Biochemist: A methionine sits on a strand of our target, the carboxypeptidase regulatory-like domain-containing protein from Maioricimonas rarisocia, offering a flexible, greasy side chain to a nanobody.

The target sequence is MRCFCLVLALMVTGCSSSPDDAPELVEYTGVVTLDGQPLGDAVVMFHPTQPGLNGAAGQTNADGEFSLVTGNRSGVTPGNYKVTVSRIVTKDGSPVSTDEGMDIEQLRMSGDASESIPDKYSALEQTQLTADITDSPETPPSFELTSS

The starting nanobody is QVQLVESGGGSVQAGGSLRLSCAASGTTSPLEAAGWFRQAPGKEREGVAALLVDFGLTYYADSVKGRFTVSLDNAKNTVYLQMNSLKPEDTALYYCAASLKPNPYFTGPSVYDYWGQGTQVTVSA

Structure prediction before any mutation:
């Protein structure tokens, strides 16, 4: 004489809400300068150094400030990263828009645009930039790049 | 050499759905970027959707936002394009493209080293 309907009803009320499976993200902001000047319109990429970590990316504003996103979420997973900074410019030095399906790589191959940031920062295989992201980010880091 | 083979194209009435698949073979390296491009008769090829794999970043053309979804199955090394609420204007030859290197400019076609032969999608009114 045990009513399984009451037990099933209680179990149903406690079971279907999925926990959030997304990794824990921390908010992360930083600043980029080139030769002491704020570097605007640059793409900043945080490449994970270990399997299983997602990358994070941001774009600098006119003050050289960026905030990271991972997928469609604000923040970055704590861990160790190699960092690249890229700023593609036309021959007159203007930044190239990344909107509206612009084929930036074709412009680079044709010589109509170029990477303005030295390979020691912009090329993944050569970058000297790193970041060690903790659970409690401290003072926003400054990536102080030099053109030489 | 990486080879991409599209499948899942066909004919469907407006409002219907199709799922395109793009199986990658000839590599043990995971895909780092993938994209879908299309070309309708008399039009230039256009980007439809793209994915920067390890970053979870996606791109969708304005004409397909909210209707199309790009994804990757890492275990099968297969890229998908889920196409919902199809319109006659979606009629085109659809190409899969892939790269083994991450690139922040992944929405443009020239970053992709590998291309499929295309699969036809036809949407009737």
């Amino acid at each position: 004489m045990r009513c399984f309907c009451l037990v099933l009803a209680l179990m149903v009320t406690g079971c279907s809400s999925s926990p959030d499976d997304a990794p824990e993200l921390v908010e992360y902001t930083g600043v980029v300068t080139l030769d002491g000047q704020p570097l605007g319109d640059a793409v900043v990429m945080f490449h994970p150094t270990q399997p299983g970590l997602n990358g994070a990316a941001g774009q600098t504003n006119a003050d050289g400030e960026f905030s990271l996103v991972t997928g469609n979420r604000s923040g970055v997973t704590p861990g160790n990263y190699k960092v690249t900074v890229s700023r593609i410019v036309t021959k007159d030095g203007s930044p190239v828009s990344t909107d509206e399906g612009m084929d930036i790589e074709q412009l680079r191959m044709s010589g109509d645009a170029s990477e303005s940031i030295p390979d020691k920062y912009s090329a993944l295989e050569q970058t000297q930039l790193t970041a060690d992201i903790t659970d409690s980010p401290e003072t926003p880091p400054s990536f102080e790049l030099t053109s030489s | 050499q990486v080879q991409l083979v599209e499948s899942g194209g066909g004919s469907v009435q407006a409002g219907g759905s199709l799922r395109l698949s793009c199986a990658a073979s000839g590599t043990t390296s995971p895909l780092e970027a993938a994209g879908w491009f299309r070309q309708a008769p008399g039009k230039e090829r256009e980007g439809v959707a793209a994915l920067l794999v390890d970053f979870g970043l996606t791109y969708y053309a304005d004409s397909v936002k909210g209707r199309f979804t790009v994804s990757l199955d890492n275990a099968k090394n297969t890229v998908y394009l889920q196409m919902n609420s199809l319109k006659p204007e979606d009629t085109a030859l659809y190409y899969c493209a892939a790269s083994l290197k991450p690139n922040p400019y992944f929405t443009g076609p020239s970053v992709y080293d590998y291309w499929g032969q295309g699969t036809q999608v036809t949407v009737s009114a």

How do they meet?

Structural biologist: All structures here are computed, and the binding verdicts come from scoring their interfaces, not from measurement. Numbering is sequential along each chain, not by an antibody scheme. That methionine is target M45, touched by binder F55 in CDR2 and P104 in CDR3. More of CDR3 lies against the target's D103 and the helix following it.

Biochemist: How would you describe the impact of F55V on binding?

Structural biologist: Strongly negative, the prediction says. Binder F55 rests against target M45, F46, H47, G55 and A56. Valine keeps the backbone hydrogen bond to target G71 and picks up A57, but loses F46 and H47, and the pose shifts. It seems too short to replace the ring. The starting design remains the incumbent, our best so far.

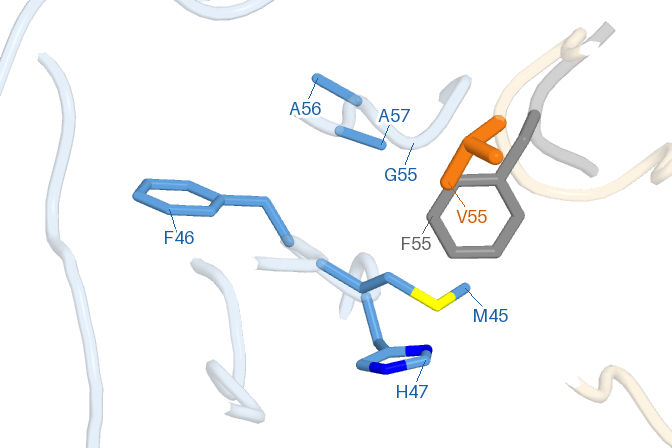
F55V beside target M45, F46 and H47, with the old side chain gray, the new one orange and target residues blue. Here and below, any dashes link polar atoms that lie close in one sampled model; the discussion ignores those that don't recur across predictions.

Biochemist: Could P102Q/N103S in CDR3 cost the binder some of its grip?

Structural biologist: No, the predicted grip tightens. Binder P102 only grazes target H47 and L124, whereas glutamine's amide hydrogen-bonds to H47. Binder N103 brushes target E105, and serine has no lasting contact. The new bond may help, but the mutations come together, so neither can claim the gain. This design becomes the incumbent.

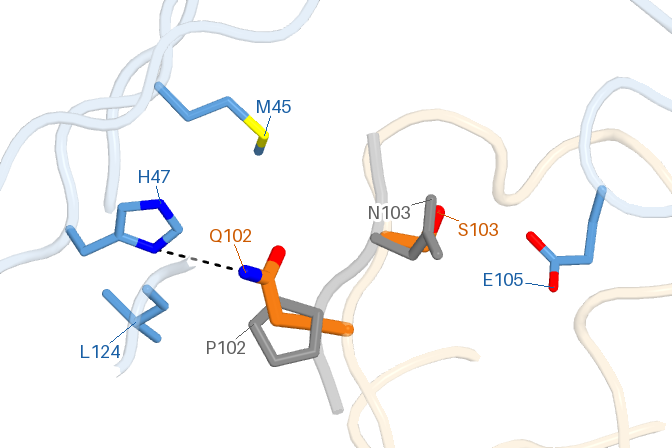
P102Q/N103S with target M45, H47, E105 and L124.

Biochemist: How would binding shift if the binder took on L57V?

Structural biologist: It is predicted to weaken. In CDR2, leucine skims target A57, V69 and G71, while the shorter valine skims only G71. Such faint contacts hardly explain the loss. We keep leucine.

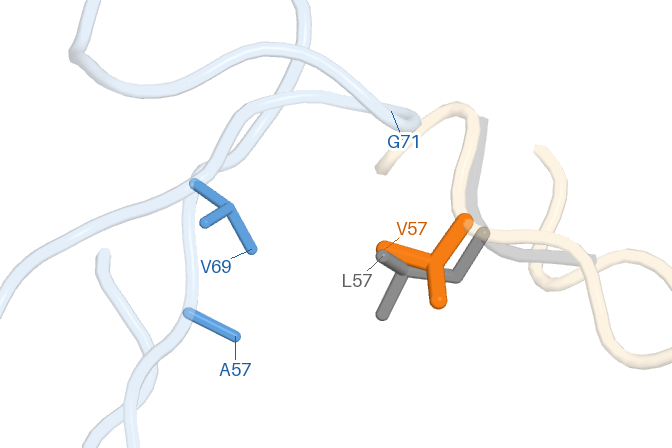
L57V near target A57, V69 and G71.

Biochemist: Would swapping the incumbent for the G56N design improve our hit?

Structural biologist: No, it's a lateral move in the predictions. Binder G56 in CDR2 just reaches target G71. Asparagine adds a light touch on target N54 without forming a hydrogen bond, and the incumbent stays.

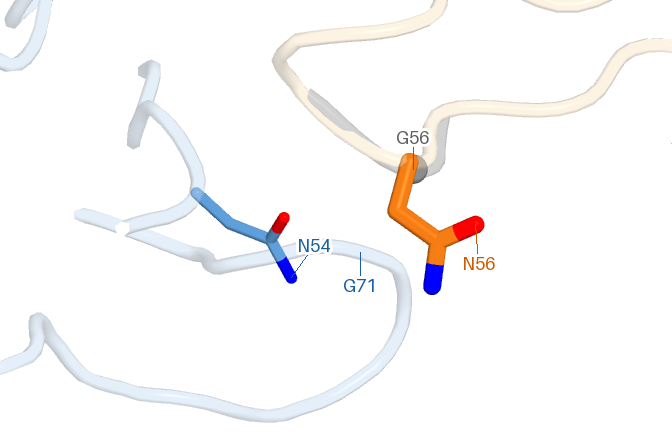
G56N near target N54 and G71.

Biochemist: Does the Y105N design bind more tightly or more loosely than the incumbent?

Structural biologist: Far more loosely, as modelled. Binder Y105 in CDR3 hydrogen-bonds to target S86 and leans on I88 and I104. Asparagine keeps I104 and bonds to target E105, but gives up S86 and I88, while binder F55 loses target F46. A small amide apparently cannot replace a ring between two isoleucines. Tyrosine stays.

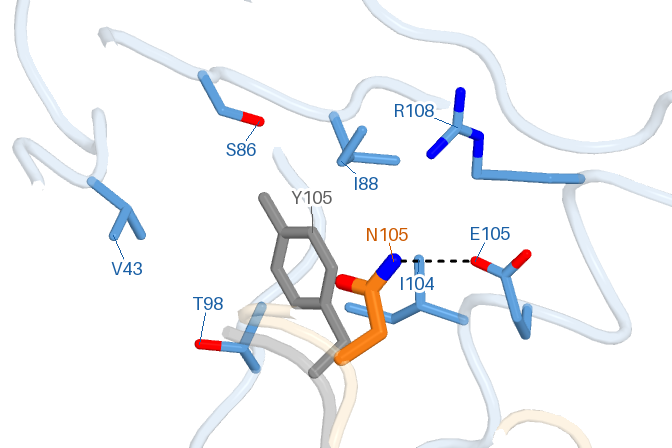
Y105N among target S86, I88, I104 and E105.

Biochemist: What impact would F55Y/P109D have?

Structural biologist: A very negative one, by prediction. No reliable pose emerges, so there are no new contacts to read. Tyrosine adds a hydroxyl to the ring beside target M45, and aspartate puts a negative charge where CDR3's P109 rests on the acidic target D103. Either could be responsible, and neither is kept.

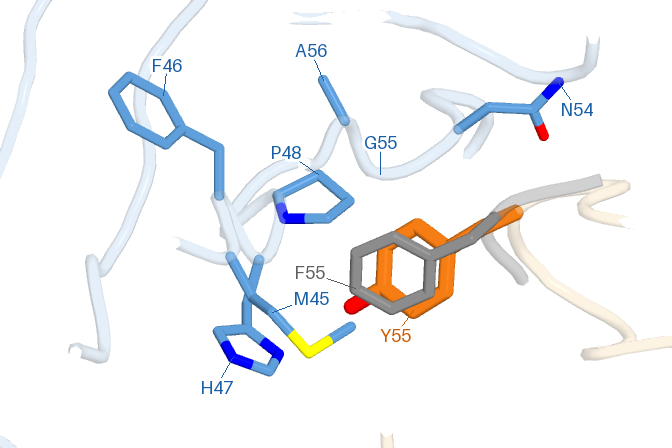
F55Y, laid onto the earlier design's pose, with target M45, F46, H47 and P48.

Biochemist: Could P104V/Y105W loosen the grip?

Structural biologist: Yes, the computed grip loosens greatly. Binder V104 adds target V43 to proline's contact with M45. Tryptophan keeps target I88 and I104 and adds T98, but loses the hydrogen bond to S86. That missing bond or the loss of proline's rigidity may outweigh the extra packing; this pair cannot tell us which. The incumbent holds.

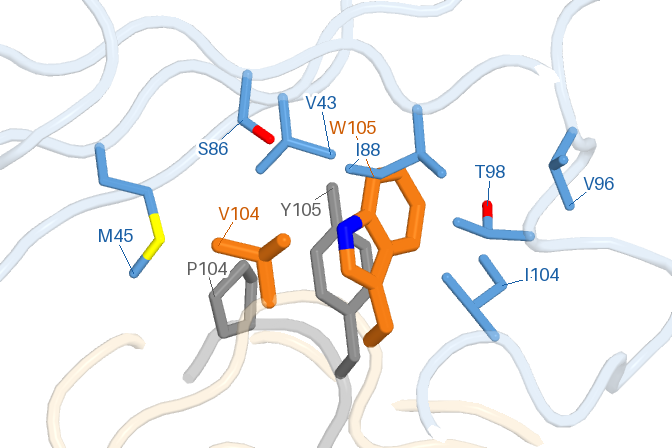
P104V/Y105W with target V43, M45, S86, I88 and I104.

Biochemist: How would binding shift with Y59H/S110H?

Structural biologist: It is expected to stay about level. Binder Y59 in CDR2 lies against target E100, which histidine only brushes. In CDR3, H110 retains serine's hydrogen bonds to target D103 and reaches M109, but loses the bond to Q106, and binder V111 leaves target E105. Gains and losses may cancel, and we carry neither mutation forward.

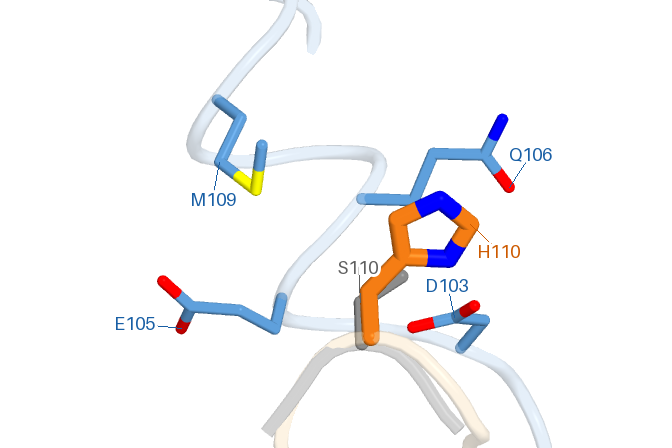
S110H with target D103, E105, Q106 and M109.

Biochemist: Would the D54Q/F55S design be an improvement?

Structural biologist: No, a major predicted setback, with no dependable pose. In the incumbent, binder D54 and F55 make backbone hydrogen bonds to target G55 and G71, respectively. Serine removes the ring's nonpolar surface, a plausible cause, though the longer glutamine may contribute. Both are dropped.

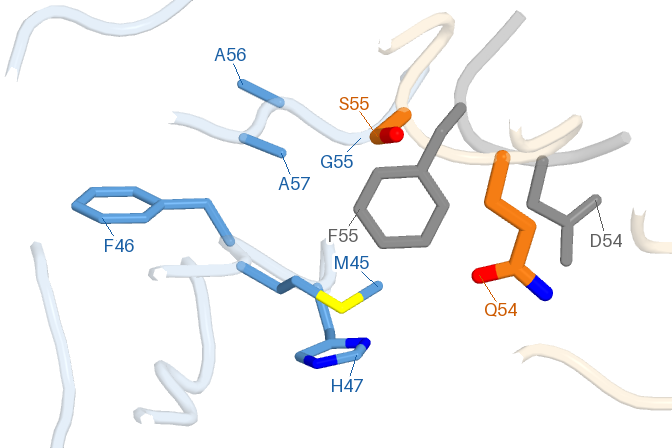
F55S and D54Q with target M45, F46, H47 and G55.

Biochemist: Is G56E/S110A tighter or looser than the incumbent?

Structural biologist: Neither; it is predicted to bind about as well. Where glycine grazes target G71, glutamate contacts and hydrogen-bonds to target N54. Binder A110 loses serine's side-chain bonds to target D103 and Q106, but keeps the backbone bond to D103 and the packing against E105 and Q106. The hydroxyl looks dispensable, unless glutamate is compensating. The incumbent is unchanged.

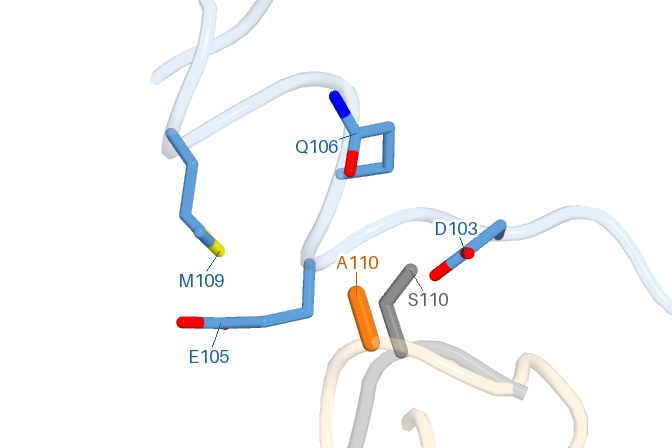
S110A with target D103, E105, Q106 and M109.

Biochemist: How would you rate the impact of G56N/Y59Q?

Structural biologist: Negligible, on the predictions. Binder N56 now settles against target G71, while Q59 trades tyrosine's contact with target E100 for a faint one with D99. Since G56N alone is also neutral, glutamine seems to cost little. We adopt neither.

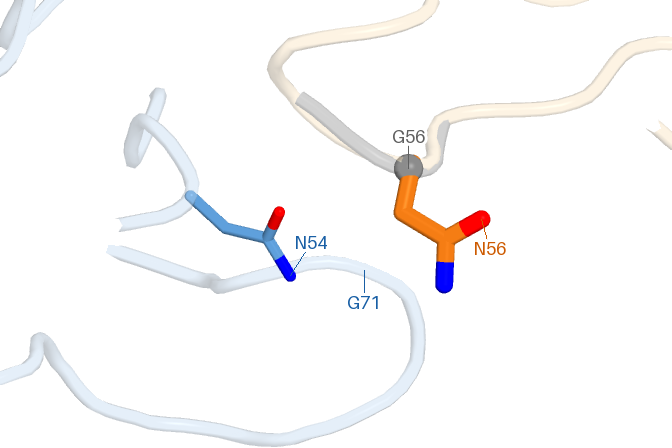
G56N beside target N54 and G71.

Biochemist: Could G56L cost us some grip?

Structural biologist: No, the modelled grip tightens. In place of glycine's slight touch on target G71, leucine lies against target N54, and binder D54 gains a hydrogen bond to that asparagine involving the backbone. Leucine may add buried surface and steady CDR2. Glutamate also reaches target N54 without a net gain, albeit alongside S110A, so nonpolar character may matter. This is the new incumbent.

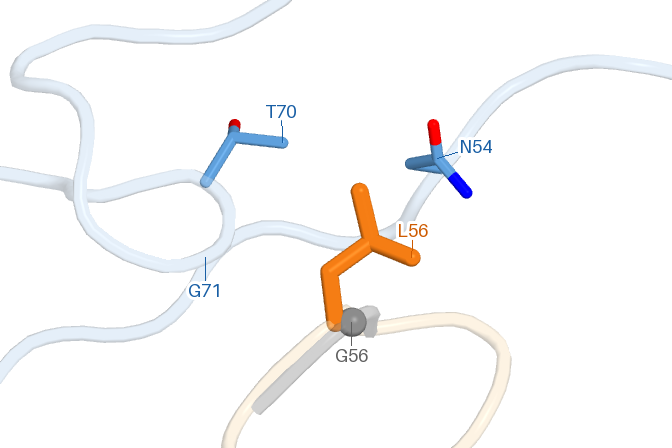
G56L with target N54, T70 and G71.

Biochemist: How would binding respond to F55L/Y105F?

Structural biologist: It is predicted to weaken sharply, and no trustworthy pose is found. Leucine removes the flat ring beside target M45 and H47, while phenylalanine lacks the hydroxyl that bonds to target S86. Both substitutions look conservative, yet the pair is not tolerated, and the blame cannot be divided. The incumbent stands.

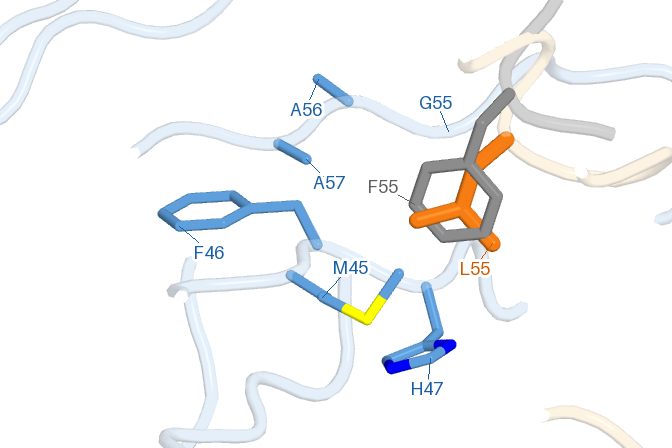
F55L with target M45, F46, H47 and A56.

Biochemist: Would F55T improve our hit?

Structural biologist: No, it's a predicted setback. Threonine keeps target G55, A56 and the backbone bond to G71, but loses M45, F46 and H47. Binder L57, Y59 and V111 lose contacts too, although Y105 and T107 gain some. As with valine, the backbone bond apparently cannot make up for the ring. Phenylalanine stays.

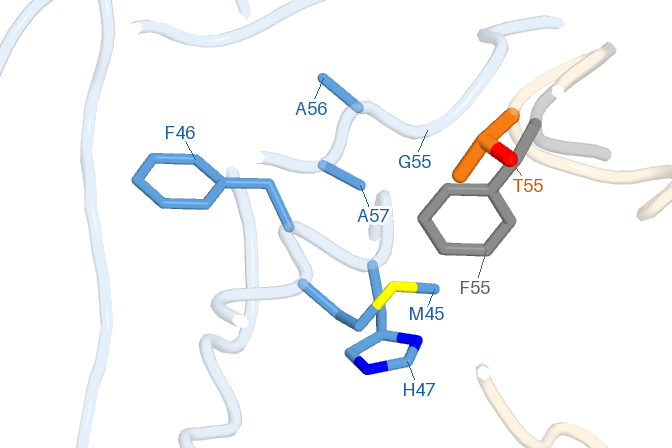
F55T with target M45, F46, H47, G55 and A56.

Biochemist: Does Y59W bind more tightly or more loosely?

Structural biologist: About equally, as computed. Tryptophan keeps tyrosine's contact with target E100 and extends to G101. More ring against this acidic target loop seems to buy nothing, so tyrosine remains.

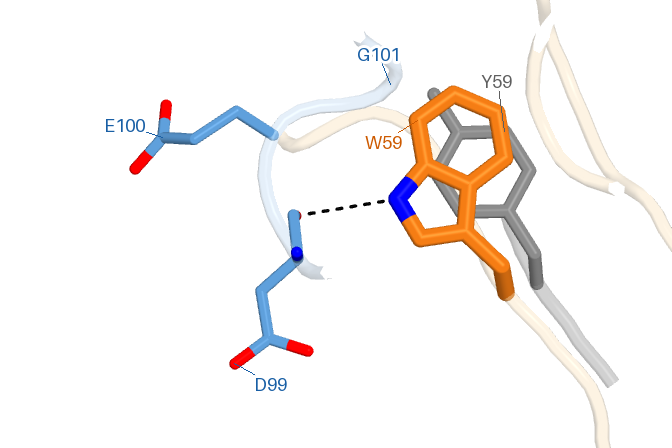
Y59W beside target D99, E100 and G101.

Biochemist: What would be the impact of F55R?

Structural biologist: Severely negative, in the prediction, which finds no convincing pose. Arginine puts a long, charged side chain where phenylalanine covers target M45, F46 and H47, and that largely nonpolar patch probably offers the charge no partner. We keep the incumbent.

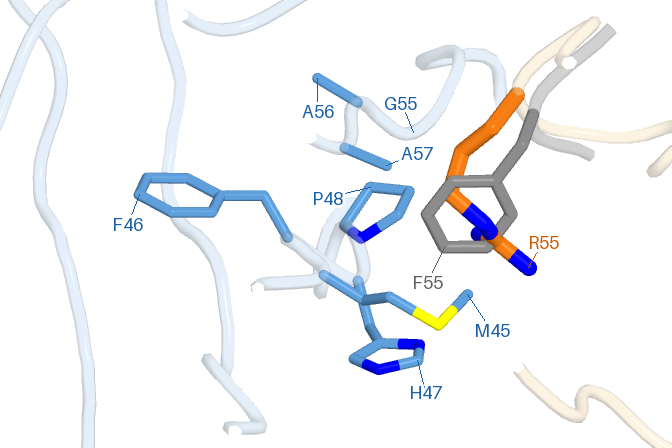
F55R with target M45, F46, H47 and P48.

Biochemist: Could A33I/Q102P cost the binder some grip?

Structural biologist: No, the grip is predicted to tighten. Restoring binder P102 trades glutamine's hydrogen bond to target H47 for packing against L124, so that bond is evidently not essential. Binder position 33 in CDR1 makes no persistent target contact as either alanine or isoleucine. The larger residue might support the loops from within, but its share cannot be separated from proline's. This design becomes the incumbent.

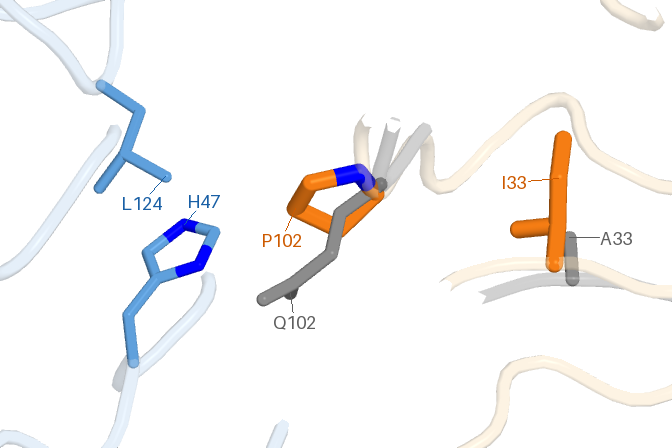
Q102P and A33I with target H47 and L124.

Biochemist: How would binding shift with D54N/Y59L?

Structural biologist: It is expected to weaken. Binder N54 keeps aspartate's hydrogen bonds to target N54 and G55 but loses P48, and leucine leaves target E100. The pose shifts, parting binder P102 from target L124 and breaking T107's bond to the backbone of target G101. Other substitutions at binder position 59 look harmless, which casts suspicion on D54N without proving it responsible. Neither is kept.

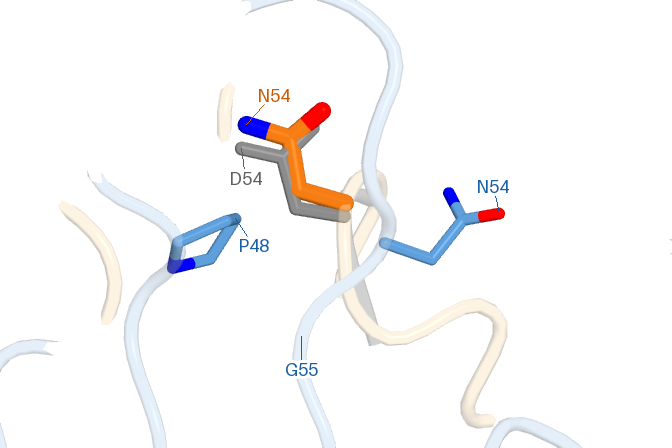
D54N with target P48, N54 and G55.

Biochemist: Which design comes out best overall?

Structural biologist: The one carrying A33I/G56L/N103S, with position 102 back at proline. It is predicted to bind far better than the start, and its interface is modelled with confidence.

Its sequence is QVQLVESGGGSVQAGGSLRLSCAASGTTSPLEIAGWFRQAPGKEREGVAALLVDFLLTYYADSVKGRFTVSLDNAKNTVYLQMNSLKPEDTALYYCAASLKPSPYFTGPSVYDYWGQGTQVTVSA

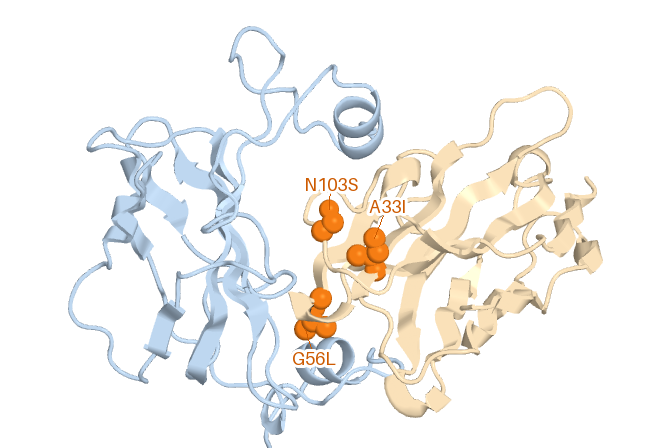
The whole final complex, with the target pale blue, the binder pale orange and side chains that differ from the start as orange spheres.

Biochemist: So what does this target want from a binder?

Structural biologist: The predictions favor two aromatic anchors: phenylalanine at binder position 55, over target M45, F46 and H47, and tyrosine at 105, against target I88 and I104 with its hydroxyl bonded to S86. Around them, they favor CDR2 backbone bonds to target G55 and G71, aspartate at binder 54, and leucines at 56 and 57, beside target N54 and G71. Binder prolines at 102, 104 and 109 supply compact surfaces for target L124, M45 and D103, though none is tested alone. Likewise, I33 and S103 arrive only in pairs of mutations, and neither holds a steady target contact.

Binder positions 59 and 110 look permissive, with every variant at 110 keeping its backbone bond to target D103. The predictions argue against small or charged residues at binder 55, shortening L57, and replacing Y105, and they urge caution over an acid facing target D103. Even conservative changes to the anchors fare badly in the pairs tried, and an added contact does not by itself mean tighter predicted binding.